The target is butyryl-CoA dehydrogenase from Klebsiella, possibly a single domain of it.

Target sequence: MIHPERDDWARQLTALRQQMAEQAASLDASGEFPWRNIDHLRAGGWLSLAVPPSCGGAGASLAQLQQVIAAIAWGEPATALIVCMQYLHHLRLAENGPPGTRRCASRFFTML

Starting nanobody, numbered sequentially along the chain: EVQLVESGGGLVQAGGSLRLSCVASGIDSGLDRAAWYRQPPGNERDWVATITPYGTYYADSVKGRFTVSRDNAKNTLYLQMNSLEPEDTATYYCWDALRDIWGQGTLVTVSS

All structures and effects on binding described here are computer predictions, not measurements.

The first mutant changes D to R at position 100, in the binder's CDR3, where the aspartate only grazes target A105. Predicted binding under this mutation is severely impaired, and no reliable pose emerges. So light a contact does not explain the loss, though the longer side chain or the reversed charge may be unwelcome here. The starting sequence remains the working design.

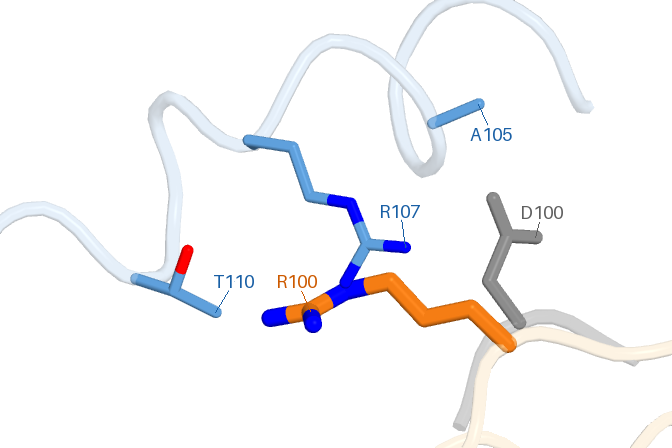
D to R at position 100, overlaid on the earlier pose near target A105, R107 and T110, with the old side chain gray, the new one orange and target residues blue. Throughout, dashed lines are the polar contacts of just the one model drawn; the discussion ignores those that don't recur across predictions.

The next mutant combines R to T at position 33 in CDR1 with R to H at position 99 in CDR3. Binder R33 hydrogen-bonds to the backbone of target G56, while R99 has no steady partner. Computed against the working design, the outcome is strongly negative for binding, with no dependable placement on the target. Threonine may be too short to make arginine's bond, but either mutation could be responsible. Both are dropped.

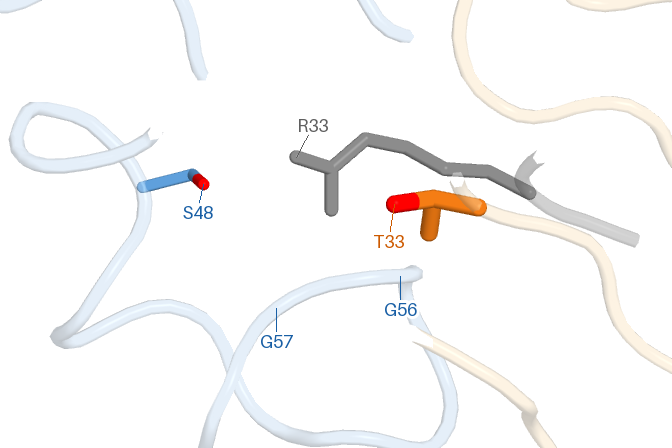
R to T at position 33, with target S48, G56 and G57.

Y to R at position 57 is paired with D to E at position 100. The tyrosine, in CDR2, rests against target P53 and A58, and the aspartate brushes target A105. When introduced into this binder, the pair is predicted to impair binding greatly. The complex becomes too uncertain to assign contacts. A flexible, charged arginine plausibly suits proline and alanine less well than a ring does, although the glutamate may also contribute. The working design stays.

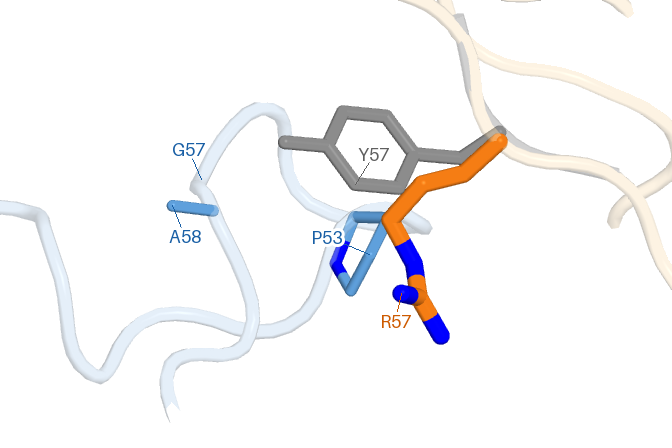
Y to R at position 57, overlaid on the earlier pose beside target P53, G57 and A58.

Two CDR2 mutations follow, G to R at position 55 and Y to E at position 57. The glycine lies at the edge of contact with target H3, and the tyrosine covers target P53 and A58. Predicted affinity turns out far lower, without a credible binding arrangement. Crowding where glycine stood, or a charge against a nonpolar patch, could each account for this. Neither mutation is kept.

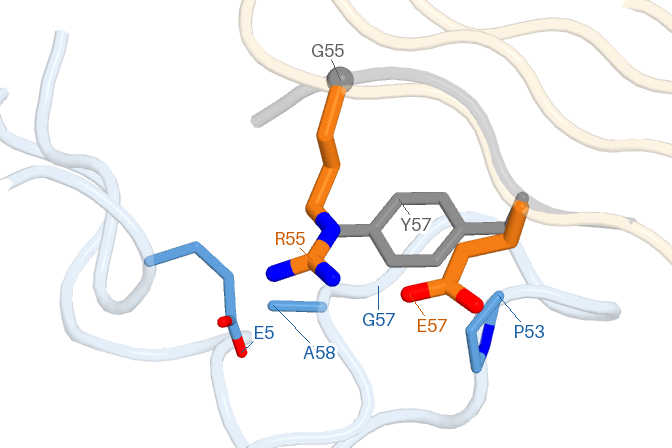
G to R at position 55 and Y to E at position 57, overlaid on the earlier pose with target E5, P53, G57 and A58.

Y to S at position 57, made alone, removes the ring that lies on target P53 and A58. Introduce this mutation and what you get is a steep decline in modelled binding. The binder finds no well-defined position, and this time the loss belongs to one site. Serine keeps a hydroxyl but offers little nonpolar surface, suggesting that the ring is what matters. The working design retains Y57.

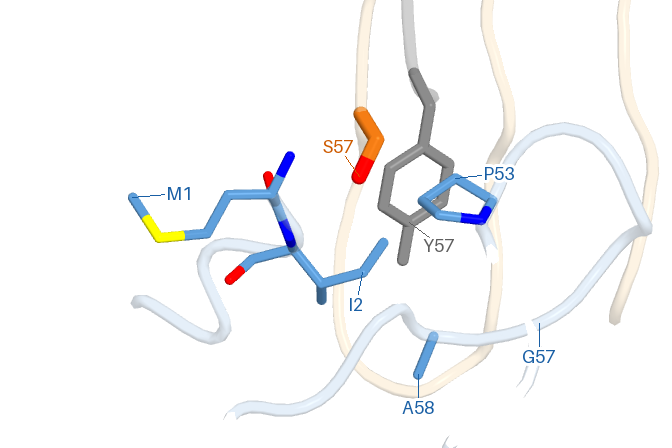
Y to S at position 57, with target M1, I2, P53, G57 and A58.

Another mutant carries G to N at position 55 and L to I at position 98. The glycine just reaches target H3, and the CDR3 leucine makes no lasting contact. This mutant's predicted affinity decreases sharply, and its pose is unresolved. The original contacts offer little explanation. Losing glycine's flexibility or adding isoleucine's branch near the backbone might disturb a loop, and the pair is set aside.

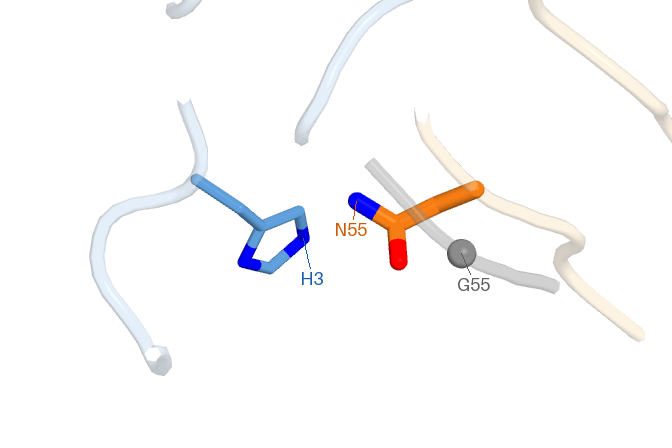
G to N at position 55, beside target H3.

Y to Q at position 57 puts an uncharged amide in place of the ring over target P53 and A58. Binding under this mutation is predicted to be badly impaired, with no trustworthy model of the complex. Glutamine is longer than serine yet fares similarly, so length alone probably cannot replace a broad, flat surface. The working design is unchanged.

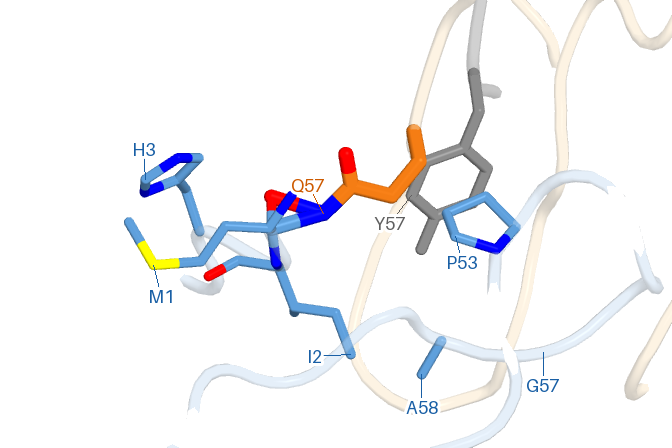
Y to Q at position 57, among target M1, I2, H3, P53, G57 and A58.

Y to L at position 54 comes together with Y to F at position 57, both in CDR2. Binder Y54 contacts target I2, L49, G57 and A58, hydrogen-bonds to the backbone of target G45, and bonds through its own backbone to target H3. Binder Y57 lies on target P53 and A58. Computed against the working design, the outcome is positive for binding.

The binder shifts, placing L54 against target A58 and A60, and F57 against target P53 and G59. Binder R33 gains a hydrogen bond to the backbone of target G45 and contacts with target G57 and A58, while binder W95 leaves target C104. The smaller leucine may make room for R33 to take over former partners of Y54, with phenylalanine preserving the ring at position 57. The credit cannot be divided, and this double mutant becomes the working design.

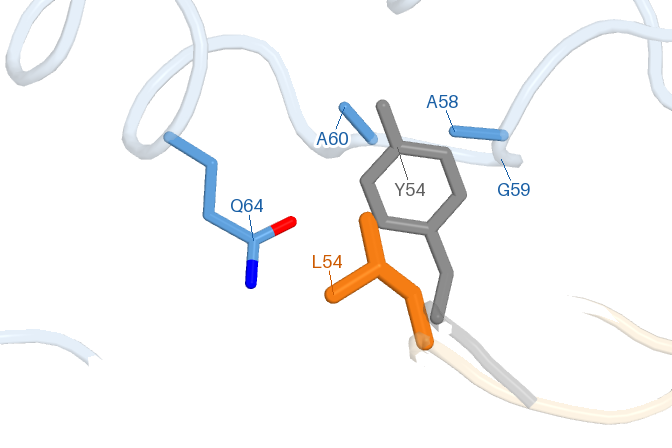
Y to L at position 54, with the old binder overlaid on the new pose near target A58, G59, A60 and Q64.

The next mutant has R to S at position 33 and T to G at position 50. Binder R33 now hydrogen-bonds to target S48 and the backbones of G45 and G56, and leans on G57 and A58. Binder T50, in CDR2, touches target P53 and bonds to its backbone. When introduced together, the mutations are predicted to weaken binding drastically, leaving no convincing pose. Both remove side chains that bond to the target loop, a likely cause, though their shares are unknown. Neither is carried forward.

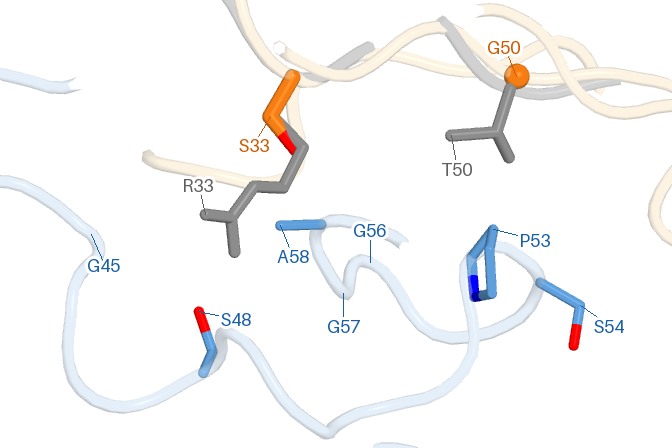
R to S at position 33 and T to G at position 50, overlaid on the earlier pose with target G45, S48, P53 and G56.

D to Y at position 32 in CDR1 accompanies P to S at position 53 in CDR2. The aspartate skims target M1, and the binder's proline sits against target I2 and P4. Predicted affinity following these mutations turns out essentially unchanged. Neither new residue holds a steady contact, which suggests that these contacts with the target's N-terminus are dispensable, unless opposing effects cancel. The working design keeps D32 and P53.

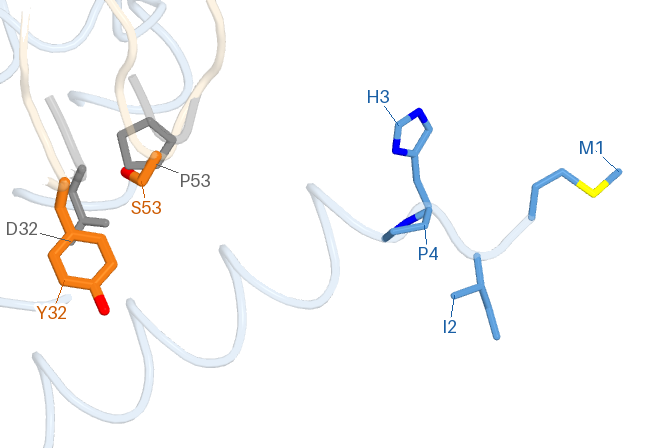
P to S at position 53 and D to Y at position 32, near target M1, I2, H3 and P4.

T to I at position 50 is combined with F to I at position 57. The threonine touches target P53 and hydrogen-bonds to its backbone, and the phenylalanine covers target P53 and G59. Introduce the pair and what you get is a large decline in computed binding. No placement is reliable. Isoleucine supplies neither a hydroxyl nor a flat ring, so either site could be at fault, and the mutant is discarded.

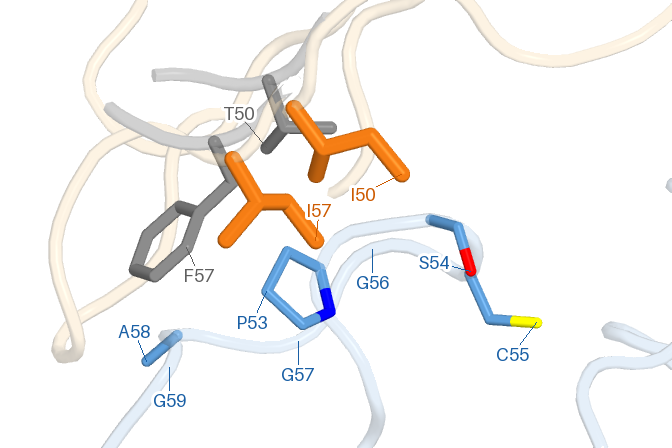
F to I at position 57 and T to I at position 50, overlaid on the earlier pose along target residues P53 to G59.

F to R at position 57 is next joined by L to I at position 98. The ring lies over target P53 and G59, while the leucine lightly meets target G45 and S48. The mutant's predicted affinity falls steeply, and its position on the target is uncertain. This fits a need for a ring at position 57, although neither mutation has been tested alone. The working design stands.

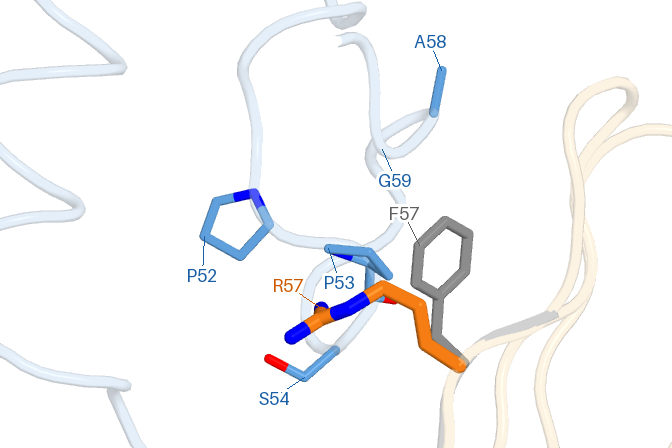
F to R at position 57, overlaid on the earlier pose near target P52, P53, S54, A58 and G59.

T to I at position 50 now appears with W to M at position 95. Binder T50 bonds to the backbone of target P53, and W95, in CDR3, presses on target C55 and G56. Modelled binding under these mutations is heavily impaired, with no settled pose. Losing the hydroxyl, trading a rigid ring for a flexible chain, or both may loosen the hold on this loop. Both original residues stay.

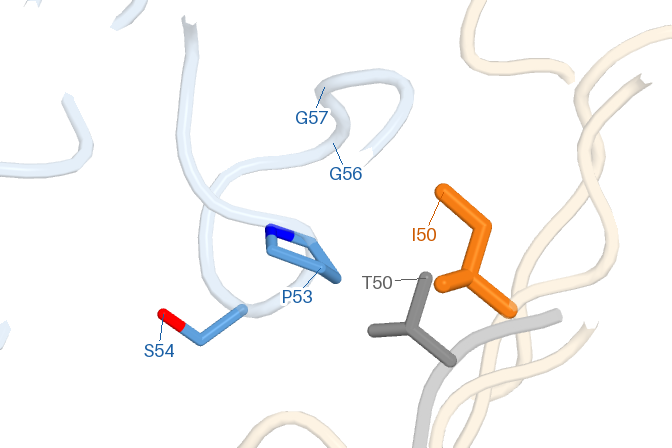
T to I at position 50, with target P53, S54, G56 and G57.

D to S at position 28 alters a CDR1 residue that has no steady contact with the target. Computed against the working design, the outcome is negative for binding. Serine also finds no partner, but the binder moves and its F57 loses target G59. Direct contacts do not explain the shift, which may reflect a change in CDR1's shape. The aspartate is retained.

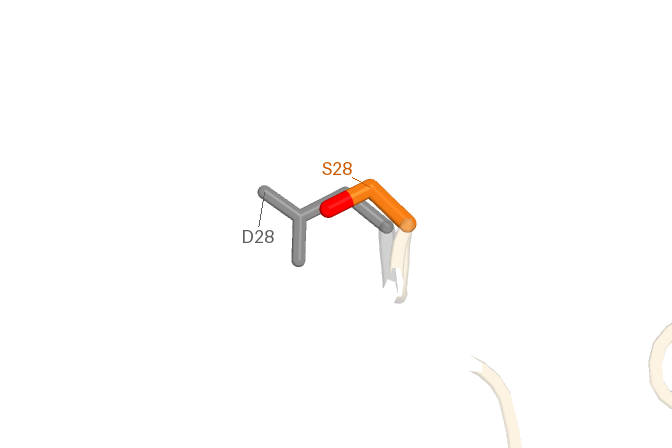
D to S at position 28, with the old binder overlaid on the new pose and no target residue close enough to show.

L to D at position 98 places a charge where leucine makes glancing contact with target G45 and S48. When introduced into this binder, the mutation is predicted to improve binding. The aspartate has no steady partner, but the pose shifts. Binder R33 settles against target S48, giving up its bond to G45 and its contacts with G57 and A58. Binder T50 gains target G56, and binder P53 gains target G44. The benefit therefore seems indirect, perhaps because aspartate suits a solvent-facing position and lets CDR3 sit differently. This mutant becomes the working design.

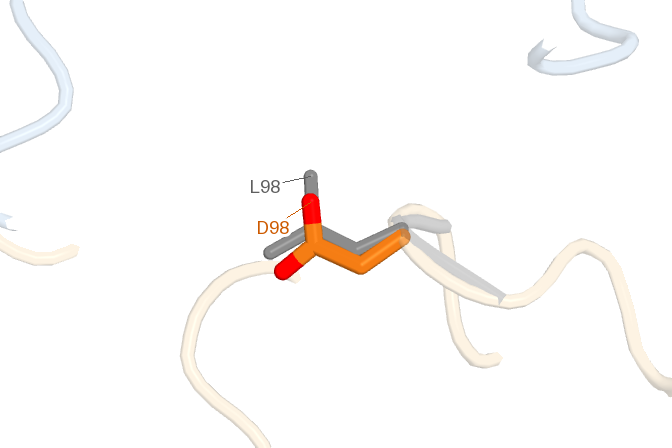
L to D at position 98, with the old binder overlaid on the new pose and no target residue close enough to show.

F to L at position 57 is made alongside D to Y at position 100. In the current pose the phenylalanine contacts target M1, I2, P53 and A58, and the aspartate rests on target A105. Predicted affinity turns out much lower, and no clear complex forms in the model. Leucine may cover the patch less well than a ring, and tyrosine, like every replacement tried at position 100, is larger than aspartate. The effects cannot be separated, and both mutations are dropped.

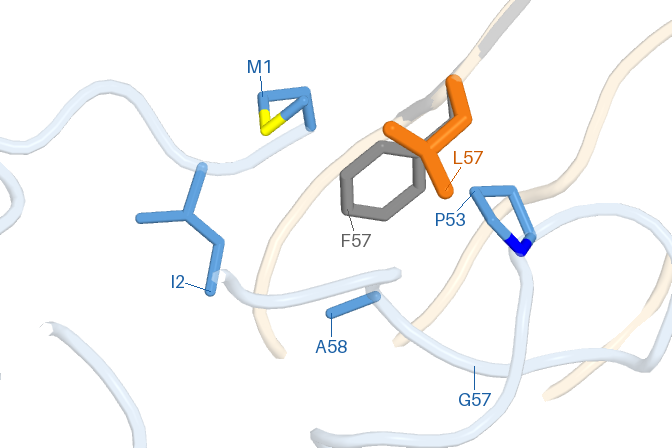
F to L at position 57, overlaid on the earlier pose with target M1, I2, P53, G57 and A58.

Two aromatic exchanges follow, F to Y at position 57 and W to Y at position 95. Binder F57 touches target M1, I2, P53 and A58, and W95 lies against target C55 and C104. Introduce both and what you get is a decline in predicted binding. Binder Y57 keeps target P53 and A58 but loses M1 and I2, while Y95 replaces tryptophan's packing with a hydrogen bond to the backbone of target C104. That bond apparently does not repay the nonpolar contact lost across the two sites. The working design is kept.

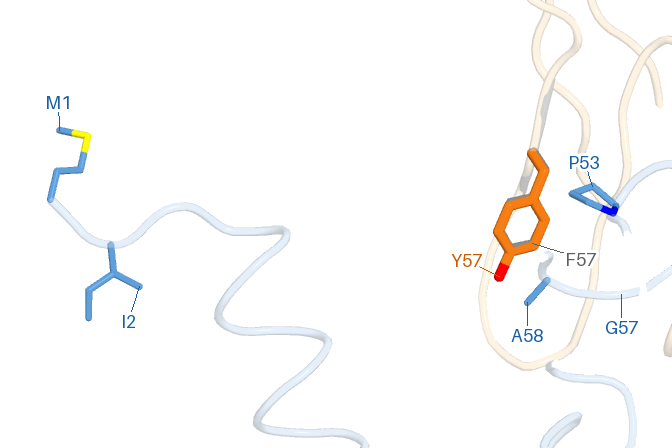
F to Y at position 57, with target M1, I2, P53, G57 and A58.

W to T at position 95, on its own, removes the large ring that meets target C55 and C104. This mutant's computed affinity decreases greatly. Threonine makes no lasting contact, and binder R33 loses its hold on target S48 and its bond to the backbone of target G56. A new contact between binder L54 and target L49 does not compensate. Tryptophan probably both fills the space by the cysteines and steadies the pose that R33 needs, so it stays.

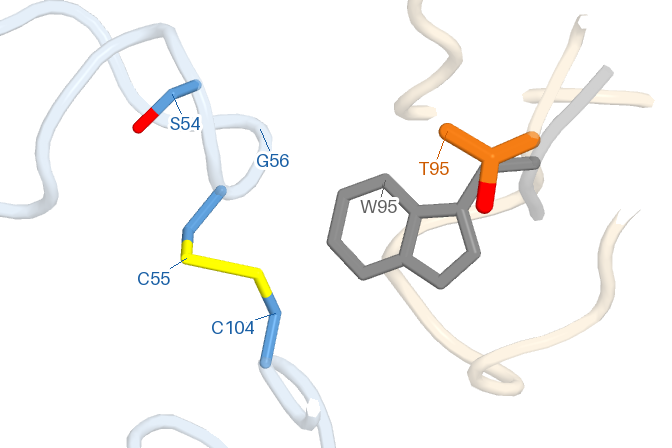
W to T at position 95, with target S54, C55, G56 and C104.

The best design overall carries Y to L at position 54, Y to F at position 57 and L to D at position 98. It is predicted to bind far better than the starting nanobody, with moderate confidence in the modelled interface.

Final sequence: EVQLVESGGGLVQAGGSLRLSCVASGIDSGLDRAAWYRQPPGNERDWVATITPLGTFYADSVKGRFTVSRDNAKNTLYLQMNSLEPEDTATYYCWDADRDIWGQGTLVTVSS

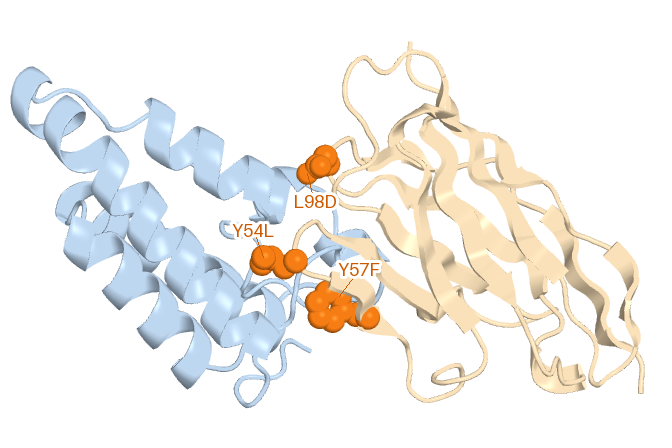
The final complex, with the target pale blue, the binder pale orange and side chains that differ from the start as orange spheres.

For this target, the predictions favor a binder that grips the loop from target G45 to A58 with hydrogen bonds and broad nonpolar side chains. The clearest preferences are an aromatic ring at binder position 57, over target P53 and A58, and tryptophan at position 95, against target C55 and C104. Phenylalanine at 57 is favored together with leucine at 54, which ends up against target G45 and W46 and bonds through its backbone to target Q12.

The models also favor keeping the hydrogen-bond donors, a long arginine at binder position 33 for target S48 and the C55 and G56 backbone, and threonine at 50 for the target P53 backbone, although these were changed only in pairs. The framework's aromatic residues, never mutated, complete the interface, with binder Y37 bonding to the backbone of target S54, binder W47 on target P53 and S54, and binder Y37 and W102 on target T101.

At the binder's margins, the predictions favor aspartate at positions 28, 98 and 100, while positions 32 and 53 appear more tolerant. They argue against nonaromatic residues at 57, smaller residues at 95, arginine at 100 and, less certainly, replacing glycine at 55.